# Fitting a helical minibinder to ribosomal protein uL22

The target was bacterial large ribosomal subunit protein uL22: MPALARAVARHVRMTPRKVGYVALPLRKQTVAAALVQLSVTNRRAAKPLVKLLASAFANARQRHPELREEDVIISKLVADEGPRWKRFRAAAFGRAAPILKRTTHITVELEKKP

The starting design was an 83-residue minibinder: SEDEEQIEERAKIILNVVKNYKKKNPKASKKKLSKVFEALLKKVEKIHKKQAEEEGVDEEEEEFFLRLVKRLKELFLEFLAQQ

Predicted structure:
């Protein structure tokens, strides 16, 4: 009933759409399979997802040290919009122009494999 | 370089599939481990092929993938020699 473990990555400097694209094939896979998928994927979102999965799996192992990555599945993996932040870039004629950068909050929950 | 570090990290993550198989199956022969690794390589190649078909892959990305597979094979042979 409750998740085996949970982790959140906040303020990831990517749009939720870009994160979601990489995350979509990972749902319902074992942590082991997801890590392989991410390790072959040459996308910017792969690195924060690897870190997030490693963190969630470490949380699971804290309570259950015997668990292996192939014994645990990804029951929830969602990308929600985070706050935007302001950056400045050079504009014409020596001026700076503001731009707004989107961020993403990524939540993962793990379950023991049936 | 930074690419070499990423290739090493990624190859080690992928190889863990075989190492974990050996932990679960300590009596597995070198022949069986090689069959597990071959299946893993097919999965790895399938993931890359699917990405290339859906989004395209440029020459730099293809070179990175080929180097990843080469390093993965090297790490597997080193692992196998220790068994």
């Amino acid at each position: 009933m409750p998740a085996l473990a949970r982790a959140v990555a906040r303020h990831v400097r990517m749009t939720p759409r870009k994160v979601g694209y990489v995350a979509l094939p990972l749902r319902k896979q074992t942590v082991a399979a997801a890590l392989v998928q991410l390790s072959v994927t040459n996308r910017r979102a792969a690195k924060p997802l690897v870190k997030l999965l490693a963190s969630a799996f470490a949380n699971a192992r804290q309570r259950h040290p015997e668990l292996r990555e192939e014994d645990v599945i990804i029951s929830k993996l969602v990308a929600d919009e985070g706050p935007r932040w302001k950056r400045f870039r050079a504009a014409a004629f020596g001026r700076a122009a503001p731009i707004l950068k989107r961020t993403t909050h990524i939540t993962v929950e793990l379950e023991k494999k049936p | 370089s930074e690419d070499e570090e990423q290739i090493e990290e990624r190859a080690k993550i992928i190889l863990n599939v075989v190492k974990n198989y050996k932990k679960k199956n300590p009596k597995a022969s070198k022949k069986k481990l090689s069959k597990v690794f071959e299946a893993l390589l097919k999965k790895v190649e399938k993931i890359h092929k699917k990405q290339a078909e859906e989004e395209g892959v440029d020459e730099e990305e293809e070179e990175f993938f080929l180097r990843l597979v080469k390093r993965l094979k090297e790490l597997f042979l080193e692992f196998l020699a220790q068994q």

The site centered on target residues L35 to V40, in a helix, and the loop that follows, T41 to R43. Binder helix 1 lay against L35 and S39 and reached R68, while helices 2 and 3 met V40 and R43. Each mutant was made from, and compared with, the best design so far, called the working design. All structures and changes in binding here were computed, not measured.

## Around target R68 and the central helix

Binding by the K23E/K24E mutant was predicted to surpass that of the starting design. Binder K23 had lacked a steady partner, whereas E23 formed a salt bridge with target R68. Binder position 24 still lay against R68 and no longer shared its charge, although it now sat near the target's acidic E70 and D71. Better charge pairing at R68 may have outweighed that drawback. Both mutations entered the working design.

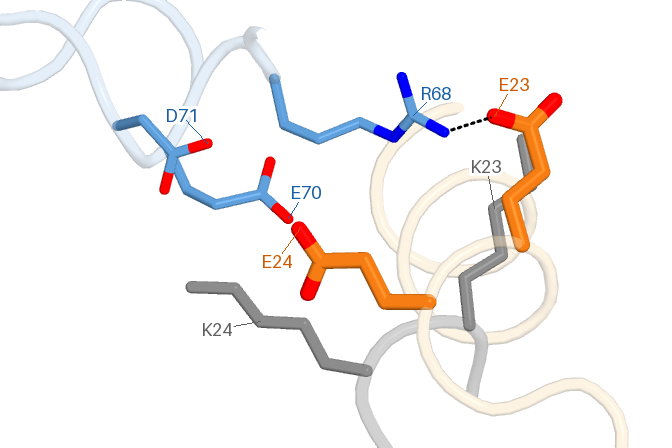
K23E/K24E near target R68, E70 and D71, with old side chains in gray, new ones in orange and target residues in blue. Throughout, dashed lines are the polar contacts of just the one model drawn; the description keeps to bonds found in a majority of the models.

Incorporating F64Q/L68F was expected to reduce affinity sharply. In binder helix 3, F64 had made no consistent contact, and L68 had only grazed target S39 and V40. The mutant could not be placed reliably, so the contacts offered no explanation.

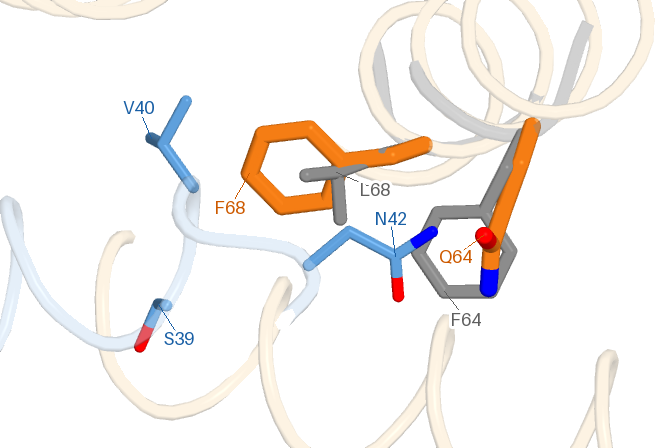
F64Q/L68F laid onto the earlier design's pose, beside target S39, V40 and N42.

V17I/L40F was evaluated for its effect on binding, and the prediction was strongly unfavorable. Binder V17 and L40, in helices 1 and 2, had both brushed target V36. Larger side chains may have crowded this spot, but there was no dependable model of the complex to confirm it.

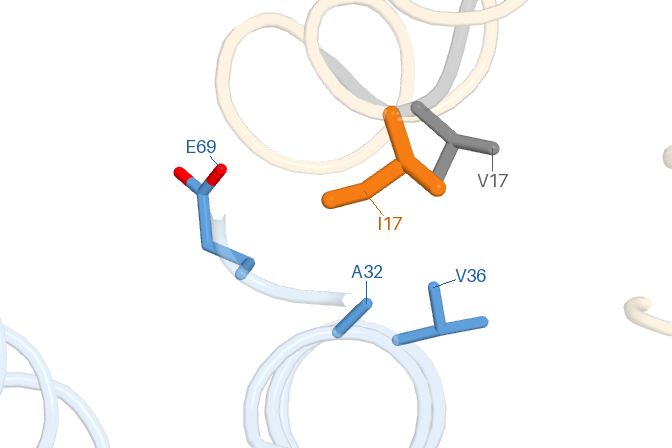
V17I near target A32, V36 and E69.

Predicted binding by the E23M mutant trailed that of the working design. Methionine gave up the salt bridge with target R68 and found no steady contact in exchange, the likely reason for the decline. Binder F64 settled against target N42, apparently without making up the loss, and E23 stayed.

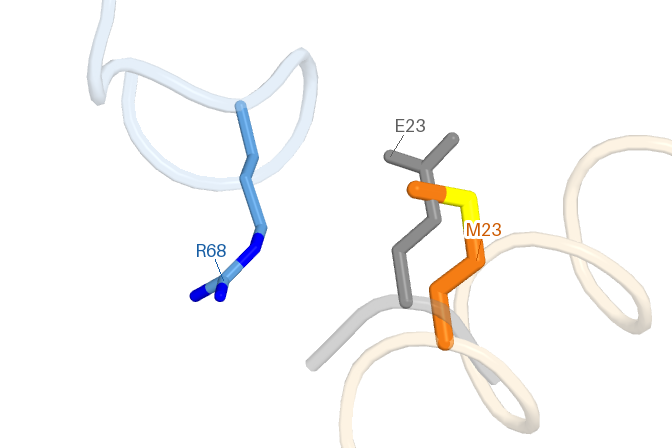
E23M beside target R68.

## Along target S39, V40 and the adjoining loop

Incorporating R10K/N20D was predicted to weaken binding greatly. Binder R10 had rested on target S39 and hydrogen-bonded to the backbone of S39 and T41, while N20 had skimmed target E69 and E70. Lysine keeps arginine's charge but lacks its broad array of hydrogen-bond donors. Either mutation could have been responsible, however, and the mutant's placement was uncertain.

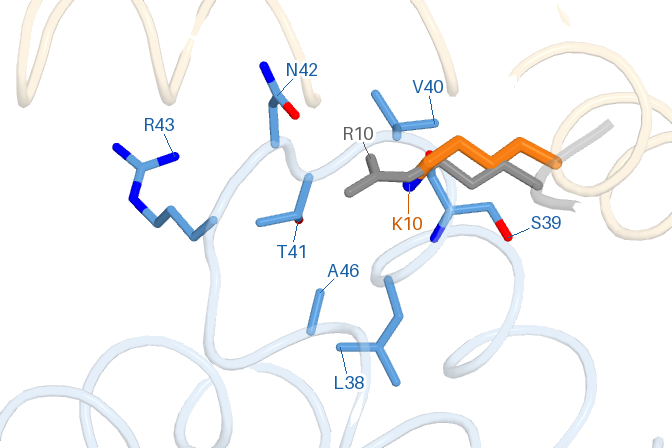
R10K beside target residues L38 to R43 and A46.

For I47W, the computed effect on binding was highly unfavorable. In binder helix 2, I47 had fitted against target Q37 and V40. No convincing bound arrangement emerged with tryptophan, suggesting that its large ring system did not fit the space.

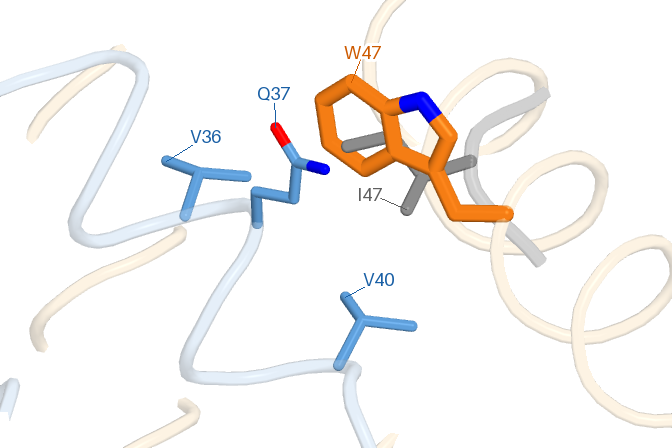
I47W near target V36, Q37 and V40.

Modelled binding by the R10Q mutant fell far behind that of the working design. This mutation isolated the arginine that had gripped the target backbone at S39 and T41, and the complex became uncertain without it. Glutamine can donate hydrogen bonds too, but it is shorter and uncharged, and probably could not reproduce that grip.

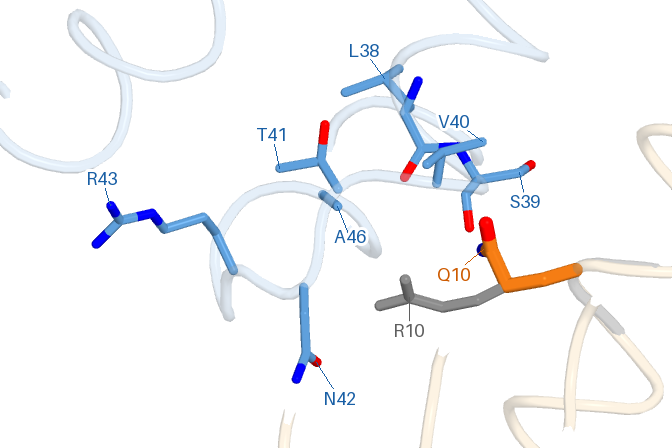
R10Q laid onto the earlier design's pose, near target S39, T41 and their neighbors.

Introducing I14M was expected to lower affinity. Both side chains lay against target S39, and binder L40 even gained a contact with target V36. The contacts did not explain the loss.

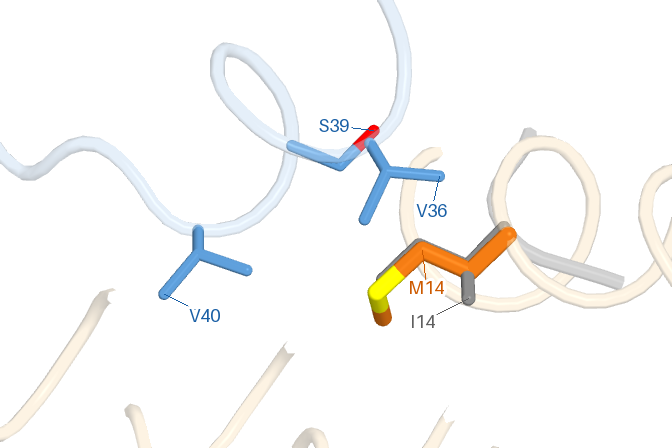
I14M beside target V36, S39 and V40.

Q51M/F64R was predicted to be roughly neutral for binding. Binder Q51 had hovered at the edge of target V40 to R43, whereas M51 nestled against T41. The new R64 only grazed target N42. Elsewhere, binder E61 regained a salt bridge with target R43 seen in the starting design, but binder R10 lost its hydrogen bonds to the S39 and T41 backbone. Gains and losses may have cancelled, and neither mutation was kept.

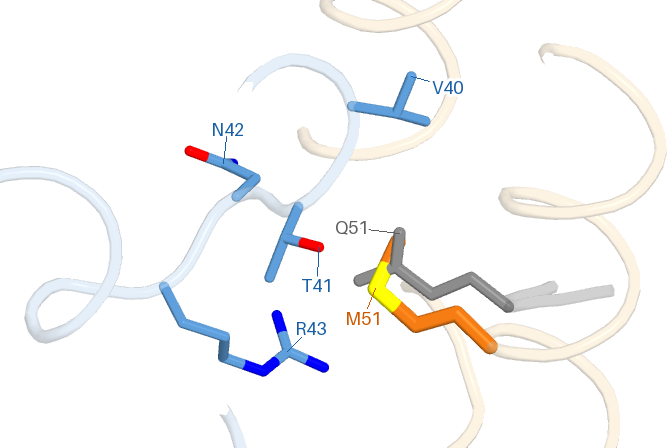
Q51M near target V40, T41, N42 and R43.

Binding by the V17F mutant was computed to be weaker than that of the working design. Valine had lightly touched target V36, and the much larger ring still only brushed A32 and V36, although binder L40 gained contact with V36. The extra bulk may have been awkward to accommodate.

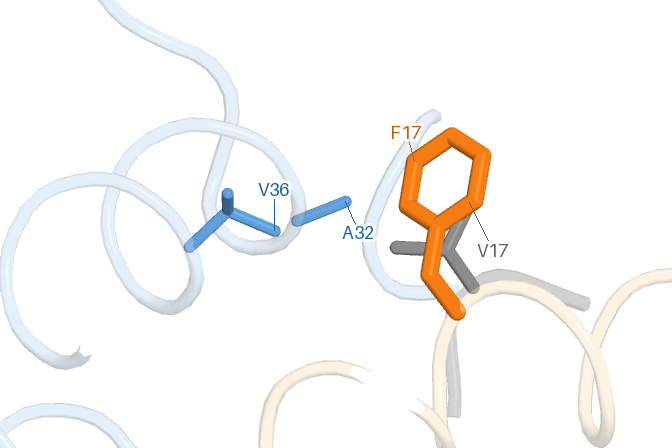
V17F beside target A32 and V36.

## The nonpolar center and its charged flanks

Incorporating E24K/F64W was predicted to boost affinity. The restored binder K24 stayed against target R68 and removed a negative charge from beside E70 and D71. In helix 3, W64 lay against target V40 and N42, where phenylalanine had made no steady contact. Binder R10 also added a hydrogen bond to the target's L38 backbone, and binder E61 paired with R43 again. Either mutation could have helped, and both were carried forward.

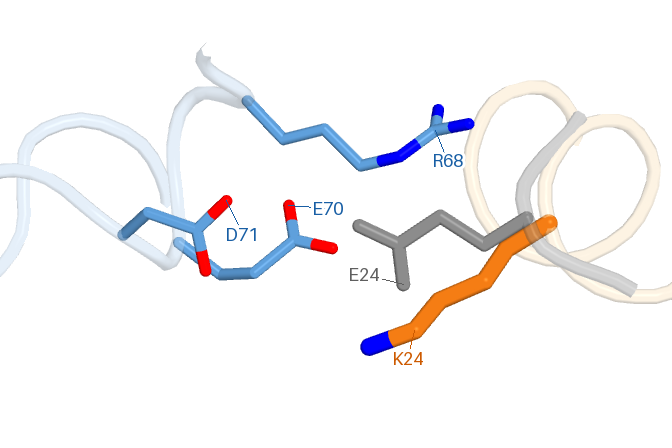
E24K near target R68, E70 and D71.

V44F/I47S was assessed next, and the predicted effect on binding was severely unfavorable. Binder V44 had contacted target V40, while I47 had covered V36, Q37 and V40. Enlarging one and making the other small and polar plausibly spoiled a close nonpolar fit, though the mutant yielded no trustworthy complex.

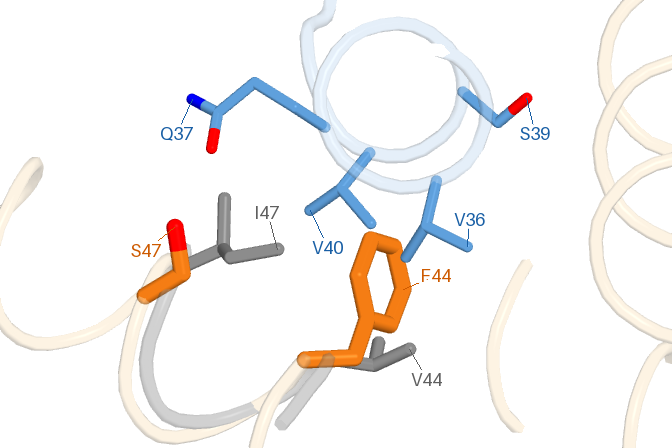
V44F/I47S laid onto the earlier design's pose, beside target V36, Q37, S39 and V40.

Predicted binding by the I13D mutant lagged far behind that of the working design. Binder I13 had leaned on target L35, and with aspartate the binder could not be positioned reliably. Burying a charge against leucine is costly, which was the likely problem.

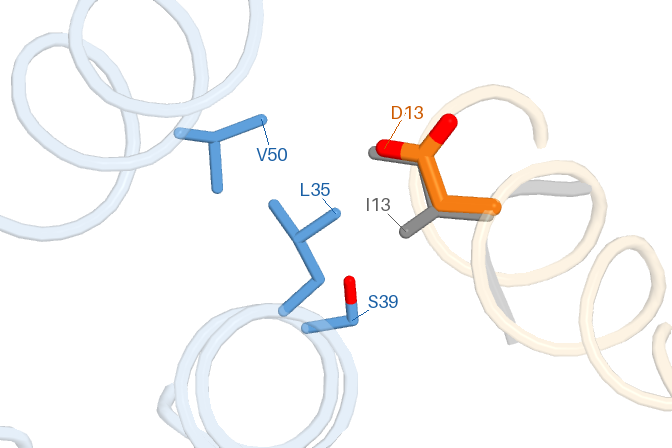
I13D laid onto the earlier design's pose, near target L35, S39 and V50.

Incorporating E61Q/L68H was expected to cut affinity substantially. Binder Q61 lost the salt bridge with target R43 and merely skimmed N42. Binder H68 hydrogen-bonded to the target's S39 backbone, where leucine had made only glancing contact. Meanwhile, binder I13 gained contact with S39, and I47 lost target V36. The missing charge pair or a polar ring near V40 may have outweighed the new hydrogen bond.

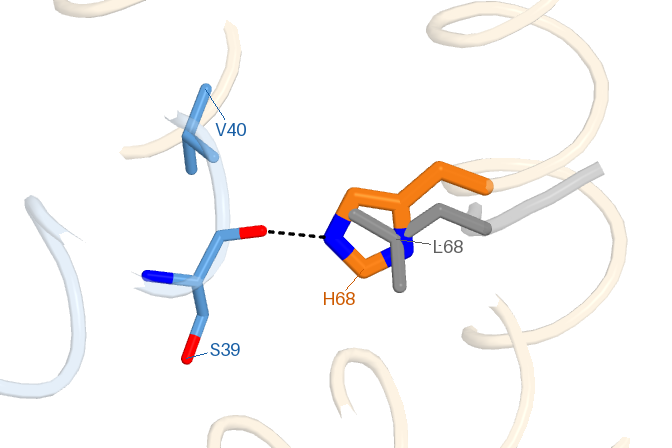
L68H beside target S39 and V40.

The computed verdict on binding for I47E/E55D was strongly unfavorable. I47E put a charge where isoleucine had covered target V36, Q37 and V40. E55D shortened a side chain that had rested on target Y21, hydrogen-bonded to it and paired with R43. Both were plausible causes, but the bound geometry was unresolved.

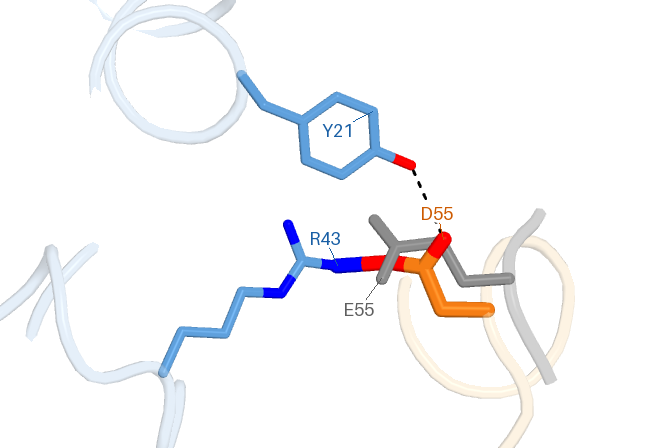
E55D near target Y21 and R43.

## Facing target R68 and N42

Binding by the E23Y mutant was predicted to exceed that of the working design. Tyrosine traded the salt bridge with target R68 for close contact with it, and binder N20 now also met R68 and hydrogen-bonded to target E70. Aromatic rings often sit well against arginine, which could explain why tyrosine helped where flexible methionine had not. Y23 joined the working design.

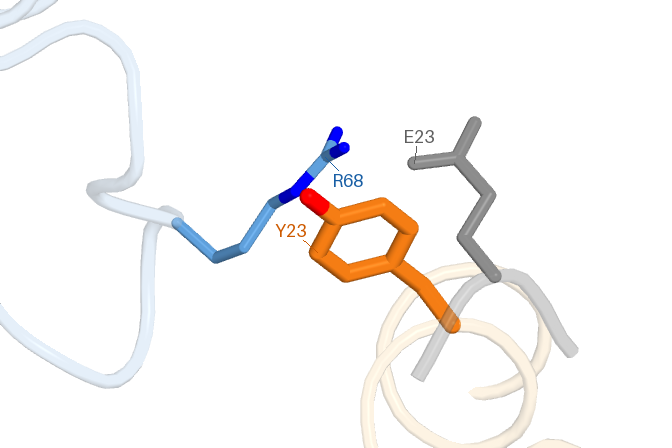
E23Y beside target R68.

Incorporating W64F was predicted to reduce affinity markedly. The smaller ring lost contact with target V40 and N42, and binder R10 lost its hydrogen bond to the L38 backbone. This reversal isolated position 64, suggesting that tryptophan's reach had contributed to the earlier E24K/F64W gain.

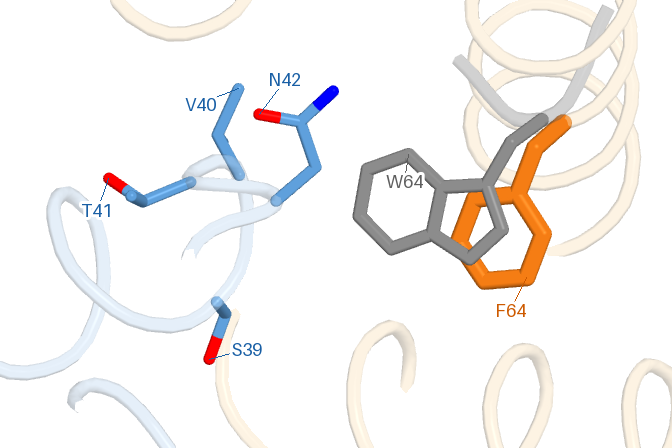
W64F near target S39, V40, T41 and N42.

Y23D/W64T was evaluated for binding, and the prediction was decidedly unfavorable, with a large loss. Binder D23 formed a salt bridge with target R68, but N20 slipped off that arginine, and T64 scarcely reached target N42. Binder R10 gained a hydrogen bond to N42 while losing those to the L38 and T41 backbone. Given W64F, removing tryptophan may have been enough to explain the drop.

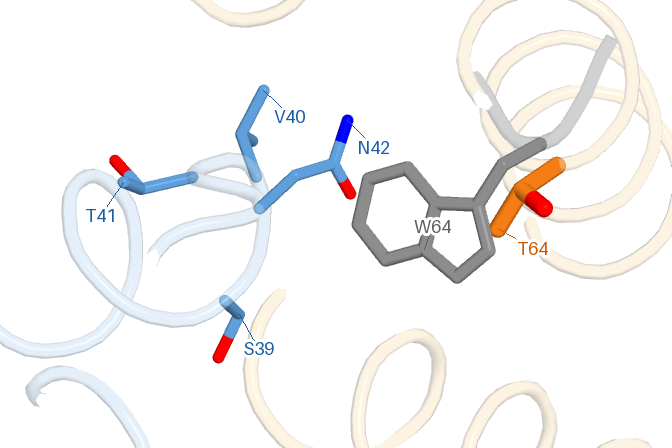
W64T near target S39, V40, T41 and N42.

## The whole interface

The best design overall was the working design that emerged from E23Y: SEDEEQIEERAKIILNVVKNYKYKNPKASKKKLSKVFEALLKKVEKIHKKQAEEEGVDEEEEEWFLRLVKRLKELFLEFLAQQ

It differed from the start only by K23Y/F64W, since position 24 had returned to lysine, yet it was predicted to bind far better. In its confidently modelled interface, binder N20, Y23 and K24 gathered around target R68. N20 also hydrogen-bonded to target E69 and E70, and K24 formed salt bridges with E70 and D71.

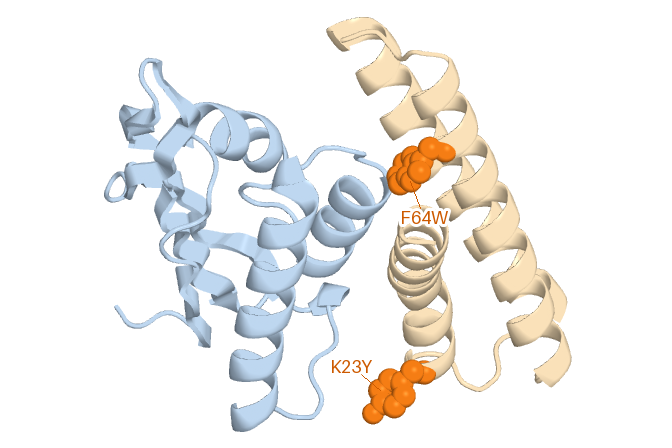
The final complex, with the target in pale blue, the binder in pale orange and the side chains changed by K23Y/F64W as orange spheres.

The predictions favored a binder that surrounded target V40 with nonpolar side chains: V44, I47, F65 and a far-reaching tryptophan at 64. Along helix 1, they favored isoleucines at 13 and 14 against target L35 and S39, and arginine at 10 to hold the target backbone. On the flanks, they favored tyrosine at 23 against target R68, in a design with N20 and K24 facing the neighboring acidic residues and with E55 and E61 paired to target R43.

They argued against a charge at binder position 13, glutamine at 10, methionine at 14 or 23, bulky rings at 17 or 47, and a smaller side chain at 64. Polar residues at 47 and the replacements tried at 20, 44, 55, 61 and 68 also looked risky, though these were seen only in double mutants.